Researcher: The target is the C2 domain of the Drosophila melanogaster E3 ubiquitin-protein ligase Smurf1.

Target sequence: MNKLDYPRRNGTHKVRITILCARNLARKDLFRLPDPFAKVQVDGTGQVYSTEISKSSLDPKWNAHYDLFLGIGDAITITVWNQRKIHKGSGFLGCVRIPAFNIQSLKGAGFQRLDL

Starting minibinder: MYVYVEIESRRRRGDGKVEQVLKVYLAKSPTEEPVLVGRLRVVIPEDPDEEAYFVAIEDEDGRIYLLVFFAGRVKVKDLTPQ

Structure prediction before any mutation:
């Protein structure tokens, strides 16, 4: 049996993601605002990017664009960190996750809720 | 396509919830001037300390979505040009 008898594409598809902004990040220090940046990754694939740092802000605006390559079963994880506290293990500010299959379910969407 | 967002206004409503109005722009390249394609009103109910994340995704077939995550939920707006 030759596997070339029915070729199929087993690969990734390209997704352009824009990390626009975050709002109302947790204030964990009474005297200093965080210096947030976002890390964007496709879990387990080595695709990792970091935004620039938004100094002294609970409402960072990054407007950062990245091209990602997603396969079946992949997920995009976006984590937000306080640069100032990352070496102390207390830099985490928040996280969102977008499974690749949920991106396919966005087709035809308007303002609707999705369970991610 | 490249998505850009600008917060036009933010105000506390009489019921305590926070209302944000977002201007949404698209550009065909990072060097072209973005074109306004719409405004979105986002109301953050019940907990003014809830963080929100604003993300755009263009999929392989050229559909463009704005995702707004808050309170463990997501709102989605299709931004694809007609």
């Amino acid at each position: 049996m030759n596997k070339l008898d029915y070729p199929r594409r087993n690969g990734t598809h390209k997704v352009r993601i824009t990390i626009l902004c975050a709002r109302n990040l947790a204030r964990k220090d009474l005297f200093r605002l965080p210096d947030p940046f976002a890390k964007v990754q496709v879990d387990g694939t080595g695709q990792v990017y970091s935004t620039e740092i938004s100094k002294s802000s609970l409402d960072p605006k990054w407007n950062a664009h990245y091209d990602l390559f997603l396969g079946i079963g992949d997920a995009i994880t976006i984590t937000v960190w306080n640069q100032r506290k990352i070496h102390k293990g207390s830099g985490f500010l928040g996280c969102v996750r977008i499974p690749a299959f949920n991106i396919q379910s966005l087709k035809g969407a308007g303002f609707q809720r999705l369970d991610l | 396509m490249y998505v850009y967002v600008e917060i036009e206004s933010r105000r506390r409503r009489g019921d305590g919830k926070v209302e944000q109005v977002l201007k949404v722009y698209l550009a065909k390249s990072p060097t072209e001037e973005p074109v306004l394609v719409g405004r979105l009103r986002v109301v953050i109910p019940e907990d003014p300390d809830e963080e929100a994340y604003f993300v755009a995704i263009e999929d392989e077939d050229g559909r463009i979505y704005l995702l707004v995550f808050f309170a463990g939920r997501v709102k989605v707006k299709d931004l694809t040009p007609q």

Modeller: All structures and binding effects discussed here are computed predictions, not measurements.

Researcher: Binder Tyr65 lies against target Leu106 and Lys107 and hydrogen-bonds to the Leu106 backbone. What does Tyr65Ile do?

Modeller: It ranks far lower than the start, which remains the template, our running best. No reliable binding arrangement emerges. Isoleucine probably lacks the reach for this spot, and it has no hydroxyl for that bond.

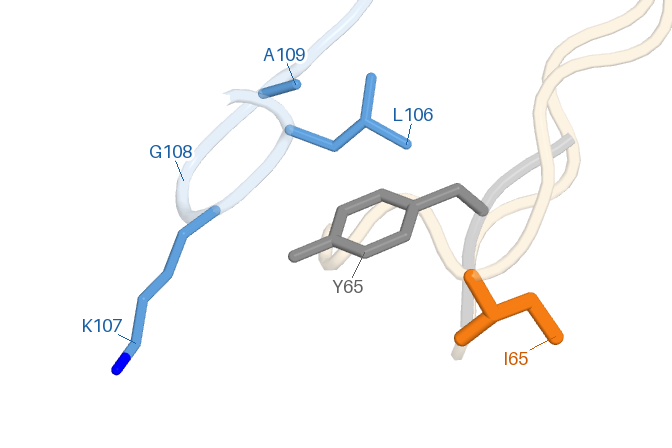
Tyr65Ile overlaid on the template's pose near target Leu106 and Lys107, with the old side chain gray, the new one orange and target residues blue. Throughout, dashed lines are the polar contacts of just the one model drawn; some don't hold up in repeat predictions, and the text doesn't count them.

Researcher: Binder Ala52 pairs backbone to backbone with target Arg23. How does Ala52Val fare?

Modeller: This candidate ranks higher and becomes the template. The pairing persists, while binder Arg73 leaves target Arg113 and binder Lys75 leaves target Phe111. Valine's preference for strands may steady the pairing, and separating the arginines may ease repulsion.

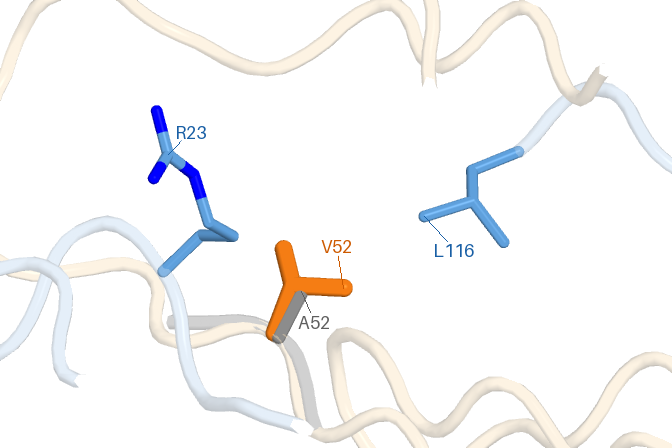
Ala52Val with target Arg23 and Leu116.

Researcher: On the same strand, binder Ala56 pairs with the backbone of target Thr18. What about Ala56Glu?

Modeller: Predicted binding is much worse, and the binder cannot be placed with confidence. A long, charged side chain probably fits poorly among the nearby target leucines.

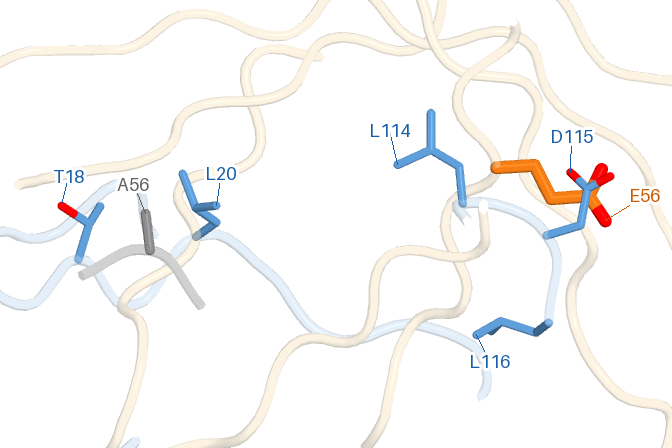
Ala56Glu overlaid on the template's pose near target Thr18, Leu20, Leu114 and Leu116.

Researcher: And Val76Asp, where the binder's valine rests against target Leu106?

Modeller: That ranks far below the template, with no dependable complex. Aspartate would put a charge against a hydrophobic surface, likely giving up water without gaining a partner.

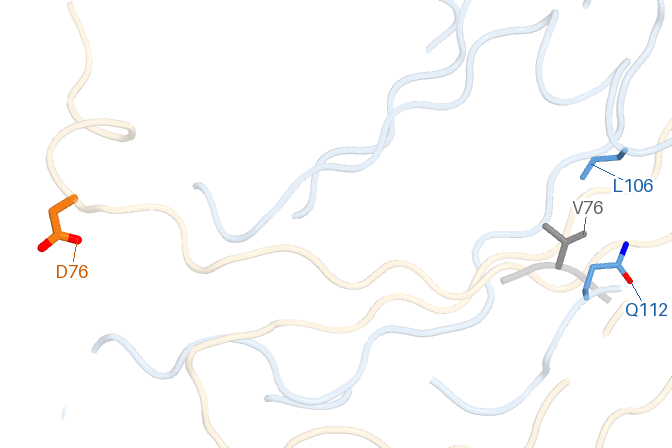
Val76Asp overlaid on the template's pose beside target Leu106 and Gln112.

Researcher: Binder Phe54 makes backbone bonds with target Leu20 and Cys21, and packs against both and Arg23. What happens with Phe54Gln?

Modeller: It is predicted to bind far worse, and its placement is uncertain. Glutamine could offer the same backbone bonds, which suggests that the ring's packing matters.

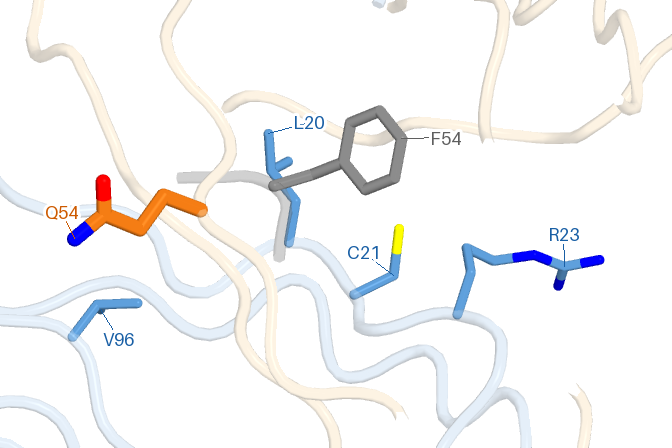
Phe54Gln overlaid on the template's pose near target Leu20, Cys21 and Arg23.

Researcher: Binder Tyr53 contacts target Ala22, Leu25, Val80, Gly94 and Val96. How does Tyr53Ser compare?

Modeller: It ranks much lower. Serine only grazes target Cys21 and Ala22, probably leaving the hydrophobic patch uncovered. The adjoining binder loop also trades its bond to target Asn24 for one to Ala26.

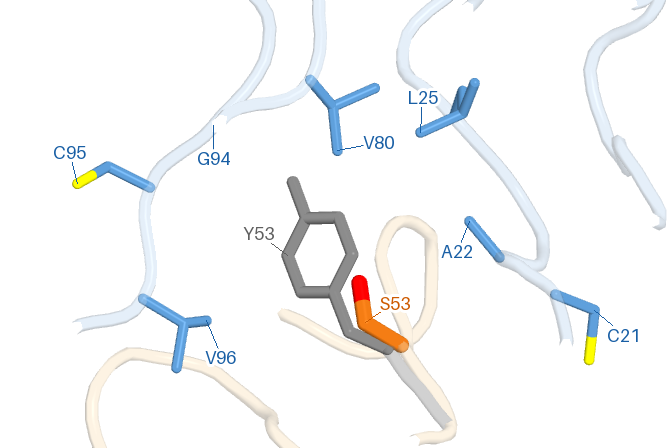
Tyr53Ser among target Ala22, Leu25, Val80 and Val96.

Researcher: Binder Glu58 pairs with the backbone of target Arg16. What follows from Glu58Trp?

Modeller: The candidate ranks far lower and has no trustworthy docked structure. The bulky ring may obstruct strand pairing, and a negative charge near the arginine is gone.

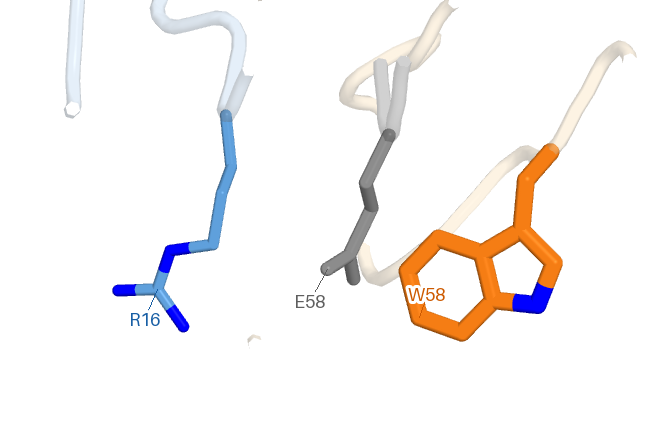
Glu58Trp overlaid on the template's pose beside target Arg16.

Researcher: In a binder loop, Glu50 hydrogen-bonds through its backbone to target Asn24. What does Glu50Gly do?

Modeller: It is predicted to bind better, so it joins Ala52Val in the template. The bond stays, and binder Asp61 now packs against target Lys107. Glycine may let the loop make its bond with less strain.

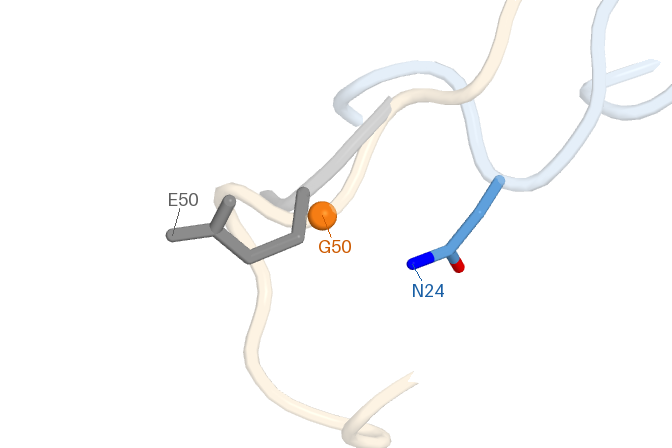
Glu50Gly beside target Asn24.

Researcher: Binder Tyr53 now touches target Ala22, Leu25, Val80 and Val96. What about Tyr53Asp?

Modeller: Predicted binding is far worse, with no credible placement. Like serine, aspartate is small and polar, so both results suggest that this patch needs a large, mostly nonpolar partner.

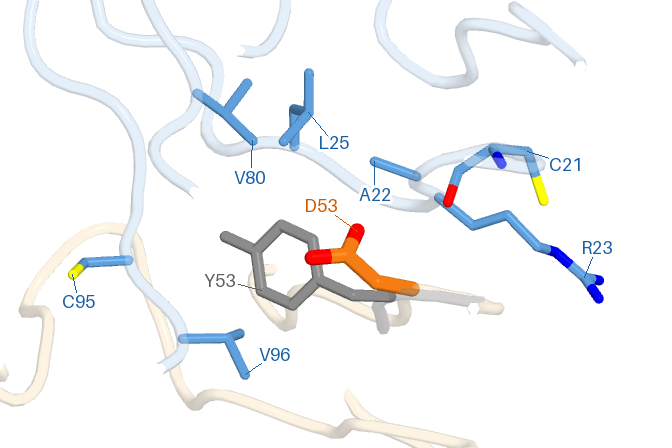
Tyr53Asp with target Ala22, Leu25, Val80 and Val96.

Researcher: Binder Ile7 leans on target Arg23. Where does Ile7Gln rank?

Modeller: Lower than the template. Glutamine hardly reaches the arginine, and among other shifts, binder Tyr53 loses target Leu25. Isoleucine probably suits the hydrocarbon stretch of the arginine side chain better.

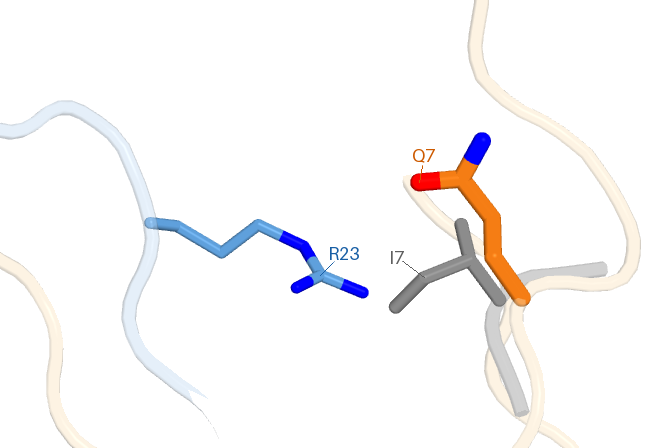
Ile7Gln beside target Arg23.

Researcher: Binder Glu6 has only a glancing contact with target Lys61. How does Glu6Tyr fare?

Modeller: It ranks much lower. Tyrosine just brushes target Asn63, and hydrogen bonds disappear between binder Tyr2 and target Arg16, and binder Gln20 and target Arg23. Lost attraction to the lysine could contribute, but the local contacts don't explain so large a drop.

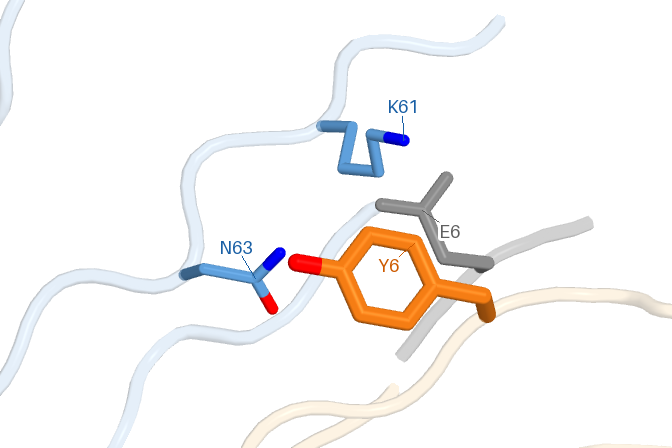
Glu6Tyr with target Lys61 and Asn63.

Researcher: Back to binder Phe54, lying against target Leu20, Cys21 and Arg23. What does Phe54Tyr give?

Modeller: A candidate predicted to bind worse. Tyrosine keeps the packing and backbone bonds, but binder Val5 loses target Cys21 and Asn63, and binder Gln20 loses its bond to target Arg23. Despite new hydrogen bonds elsewhere, the added hydroxyl may unsettle these neighbours. As with glutamine, extra polarity seems unwelcome here.

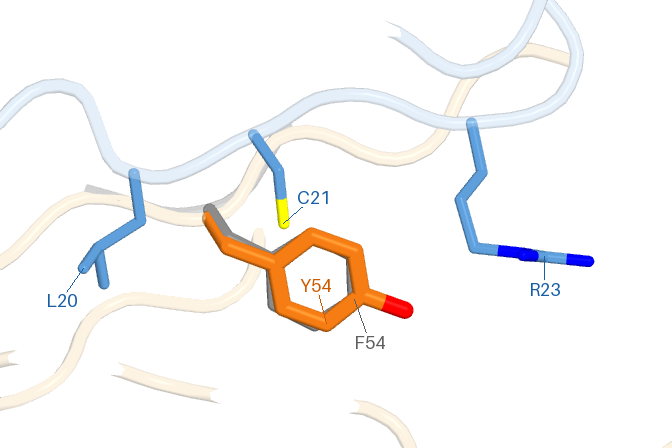
Phe54Tyr with target Leu20, Cys21 and Arg23.

Researcher: What about Glu58Met, at the binder position whose backbone pairs with target Arg16?

Modeller: It ranks lower. Methionine preserves the pairing and adds packing against the arginine, while binder Val5 and Gln20 lose contacts. That packing may not make up for the missing negative charge.

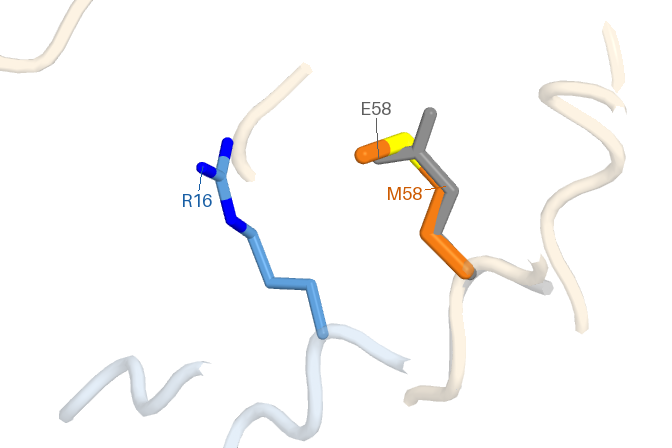
Glu58Met beside target Arg16.

Researcher: Binder Asp59 lightly touches target Lys14 and Lys107. How does Asp59Thr compare?

Modeller: Predicted binding is worse. Threonine skims target Lys14 and Ile103, and binder Ile57 loses target Ile17. Aspartate may be attracted to the lysines even without close contact.

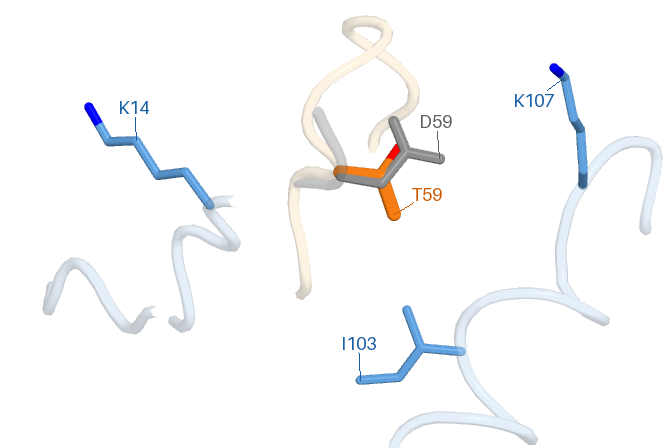
Asp59Thr with target Lys14, Ile103 and Lys107.

Researcher: Binder Gly50 makes the backbone bond to target Asn24. What happens with Gly50Leu?

Modeller: This mutation ranks lower. The bond survives, but binder Asp61 no longer packs against target Lys107, and binder Tyr2 loses its bond to target Arg16. Glycine outranks both glutamate and leucine, which points to backbone freedom as its likely advantage.

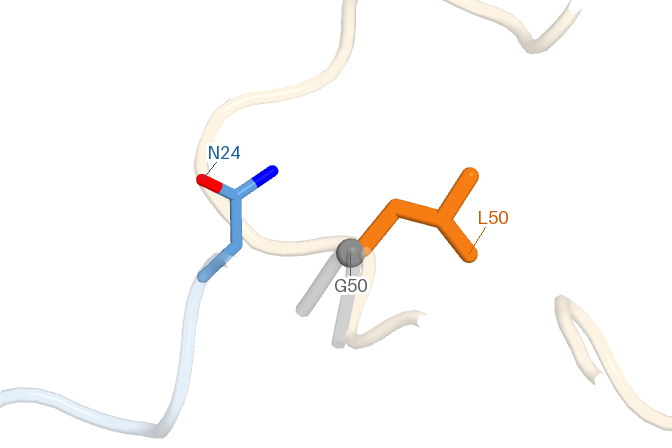
Gly50Leu beside target Asn24.

Researcher: And Glu58Thr, again where the binder pairs with target Arg16?

Modeller: It is predicted to bind worse. The pairing holds and binder Glu60 gains a salt bridge to target Arg8, but binder Ile57 loses target Ile98. Every replacement at position 58 removes its charge, so attraction to the target's Arg16 plausibly matters, although no direct salt bridge appears there.

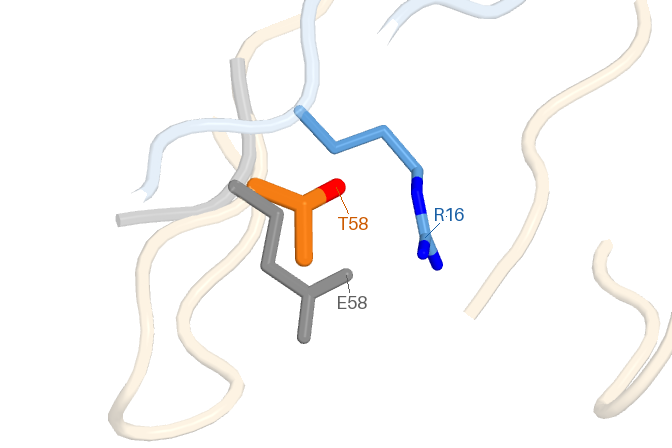
Glu58Thr beside target Arg16.

Researcher: Binder Gln20 hydrogen-bonds to target Arg23. What does Gln20Tyr do?

Modeller: It ranks higher and becomes the template. Tyrosine scarcely meets the arginine. Elsewhere, binder Tyr4 bonds to target His65, binder Pro48 bonds through its backbone to target Asn24, and binder Ala56 packs against target Leu20, while binder Val3, Val5 and Phe54 shed some packing. The benefit may come from the interface resettling, since the tyrosine's own contacts don't account for it.

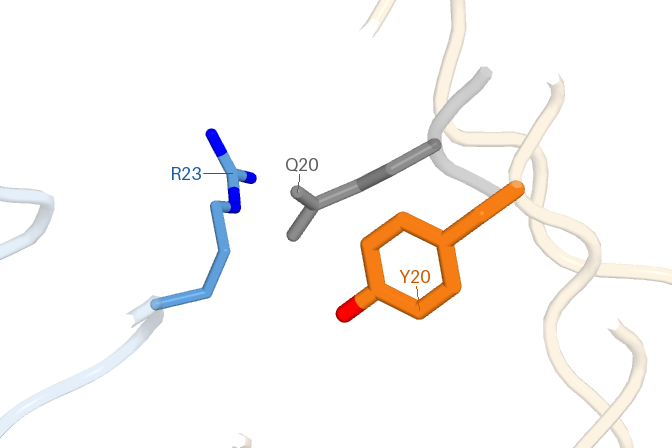
Gln20Tyr beside target Arg23.

Researcher: Which candidate is best overall?

Modeller: Ala52Val + Glu50Gly + Gln20Tyr, which ranks far higher than the start and has a confidently predicted interface.

Its sequence: MYVYVEIESRRRRGDGKVEYVLKVYLAKSPTEEPVLVGRLRVVIPEDPDGEVYFVAIEDEDGRIYLLVFFAGRVKVKDLTPQ

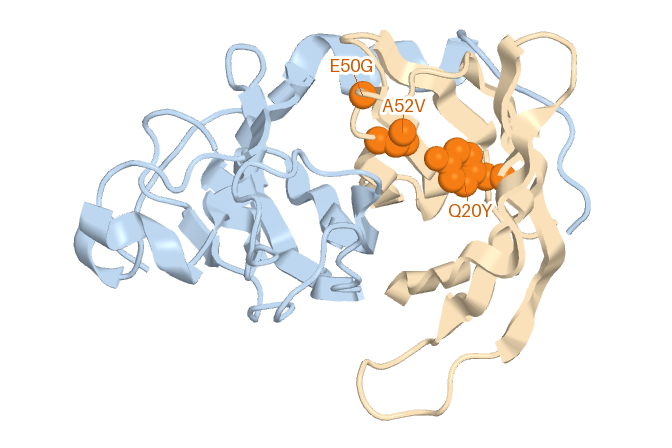
The final complex, with the target pale blue, the binder pale orange and the side chains changed by Ala52Val + Glu50Gly + Gln20Tyr as orange spheres.

Researcher: What does this target want from a binder?

Modeller: The predictions favor a binder strand, residues 52 to 58, paired backbone to backbone with the target from Arg23 to Arg16. Along that strand they favor valine at 52, a large aromatic at 53, phenylalanine at 54 and a small nonpolar residue at 56. Binder Val55 and Ile57 add hydrophobic packing, though no candidate varies them.

Around the strand, they favor binder Tyr65 and Val76 against target Leu106, and binder Ile7 against target Arg23. The binder also ranks higher with flexible glycine at 50, tyrosine at 20, and acidic residues kept at 6, 58 and 59, near the target's positive charges. The changes to avoid, on these predictions, are shrinking the interface aromatics, adding charge or polarity against hydrophobic patches, and neutralizing those acids.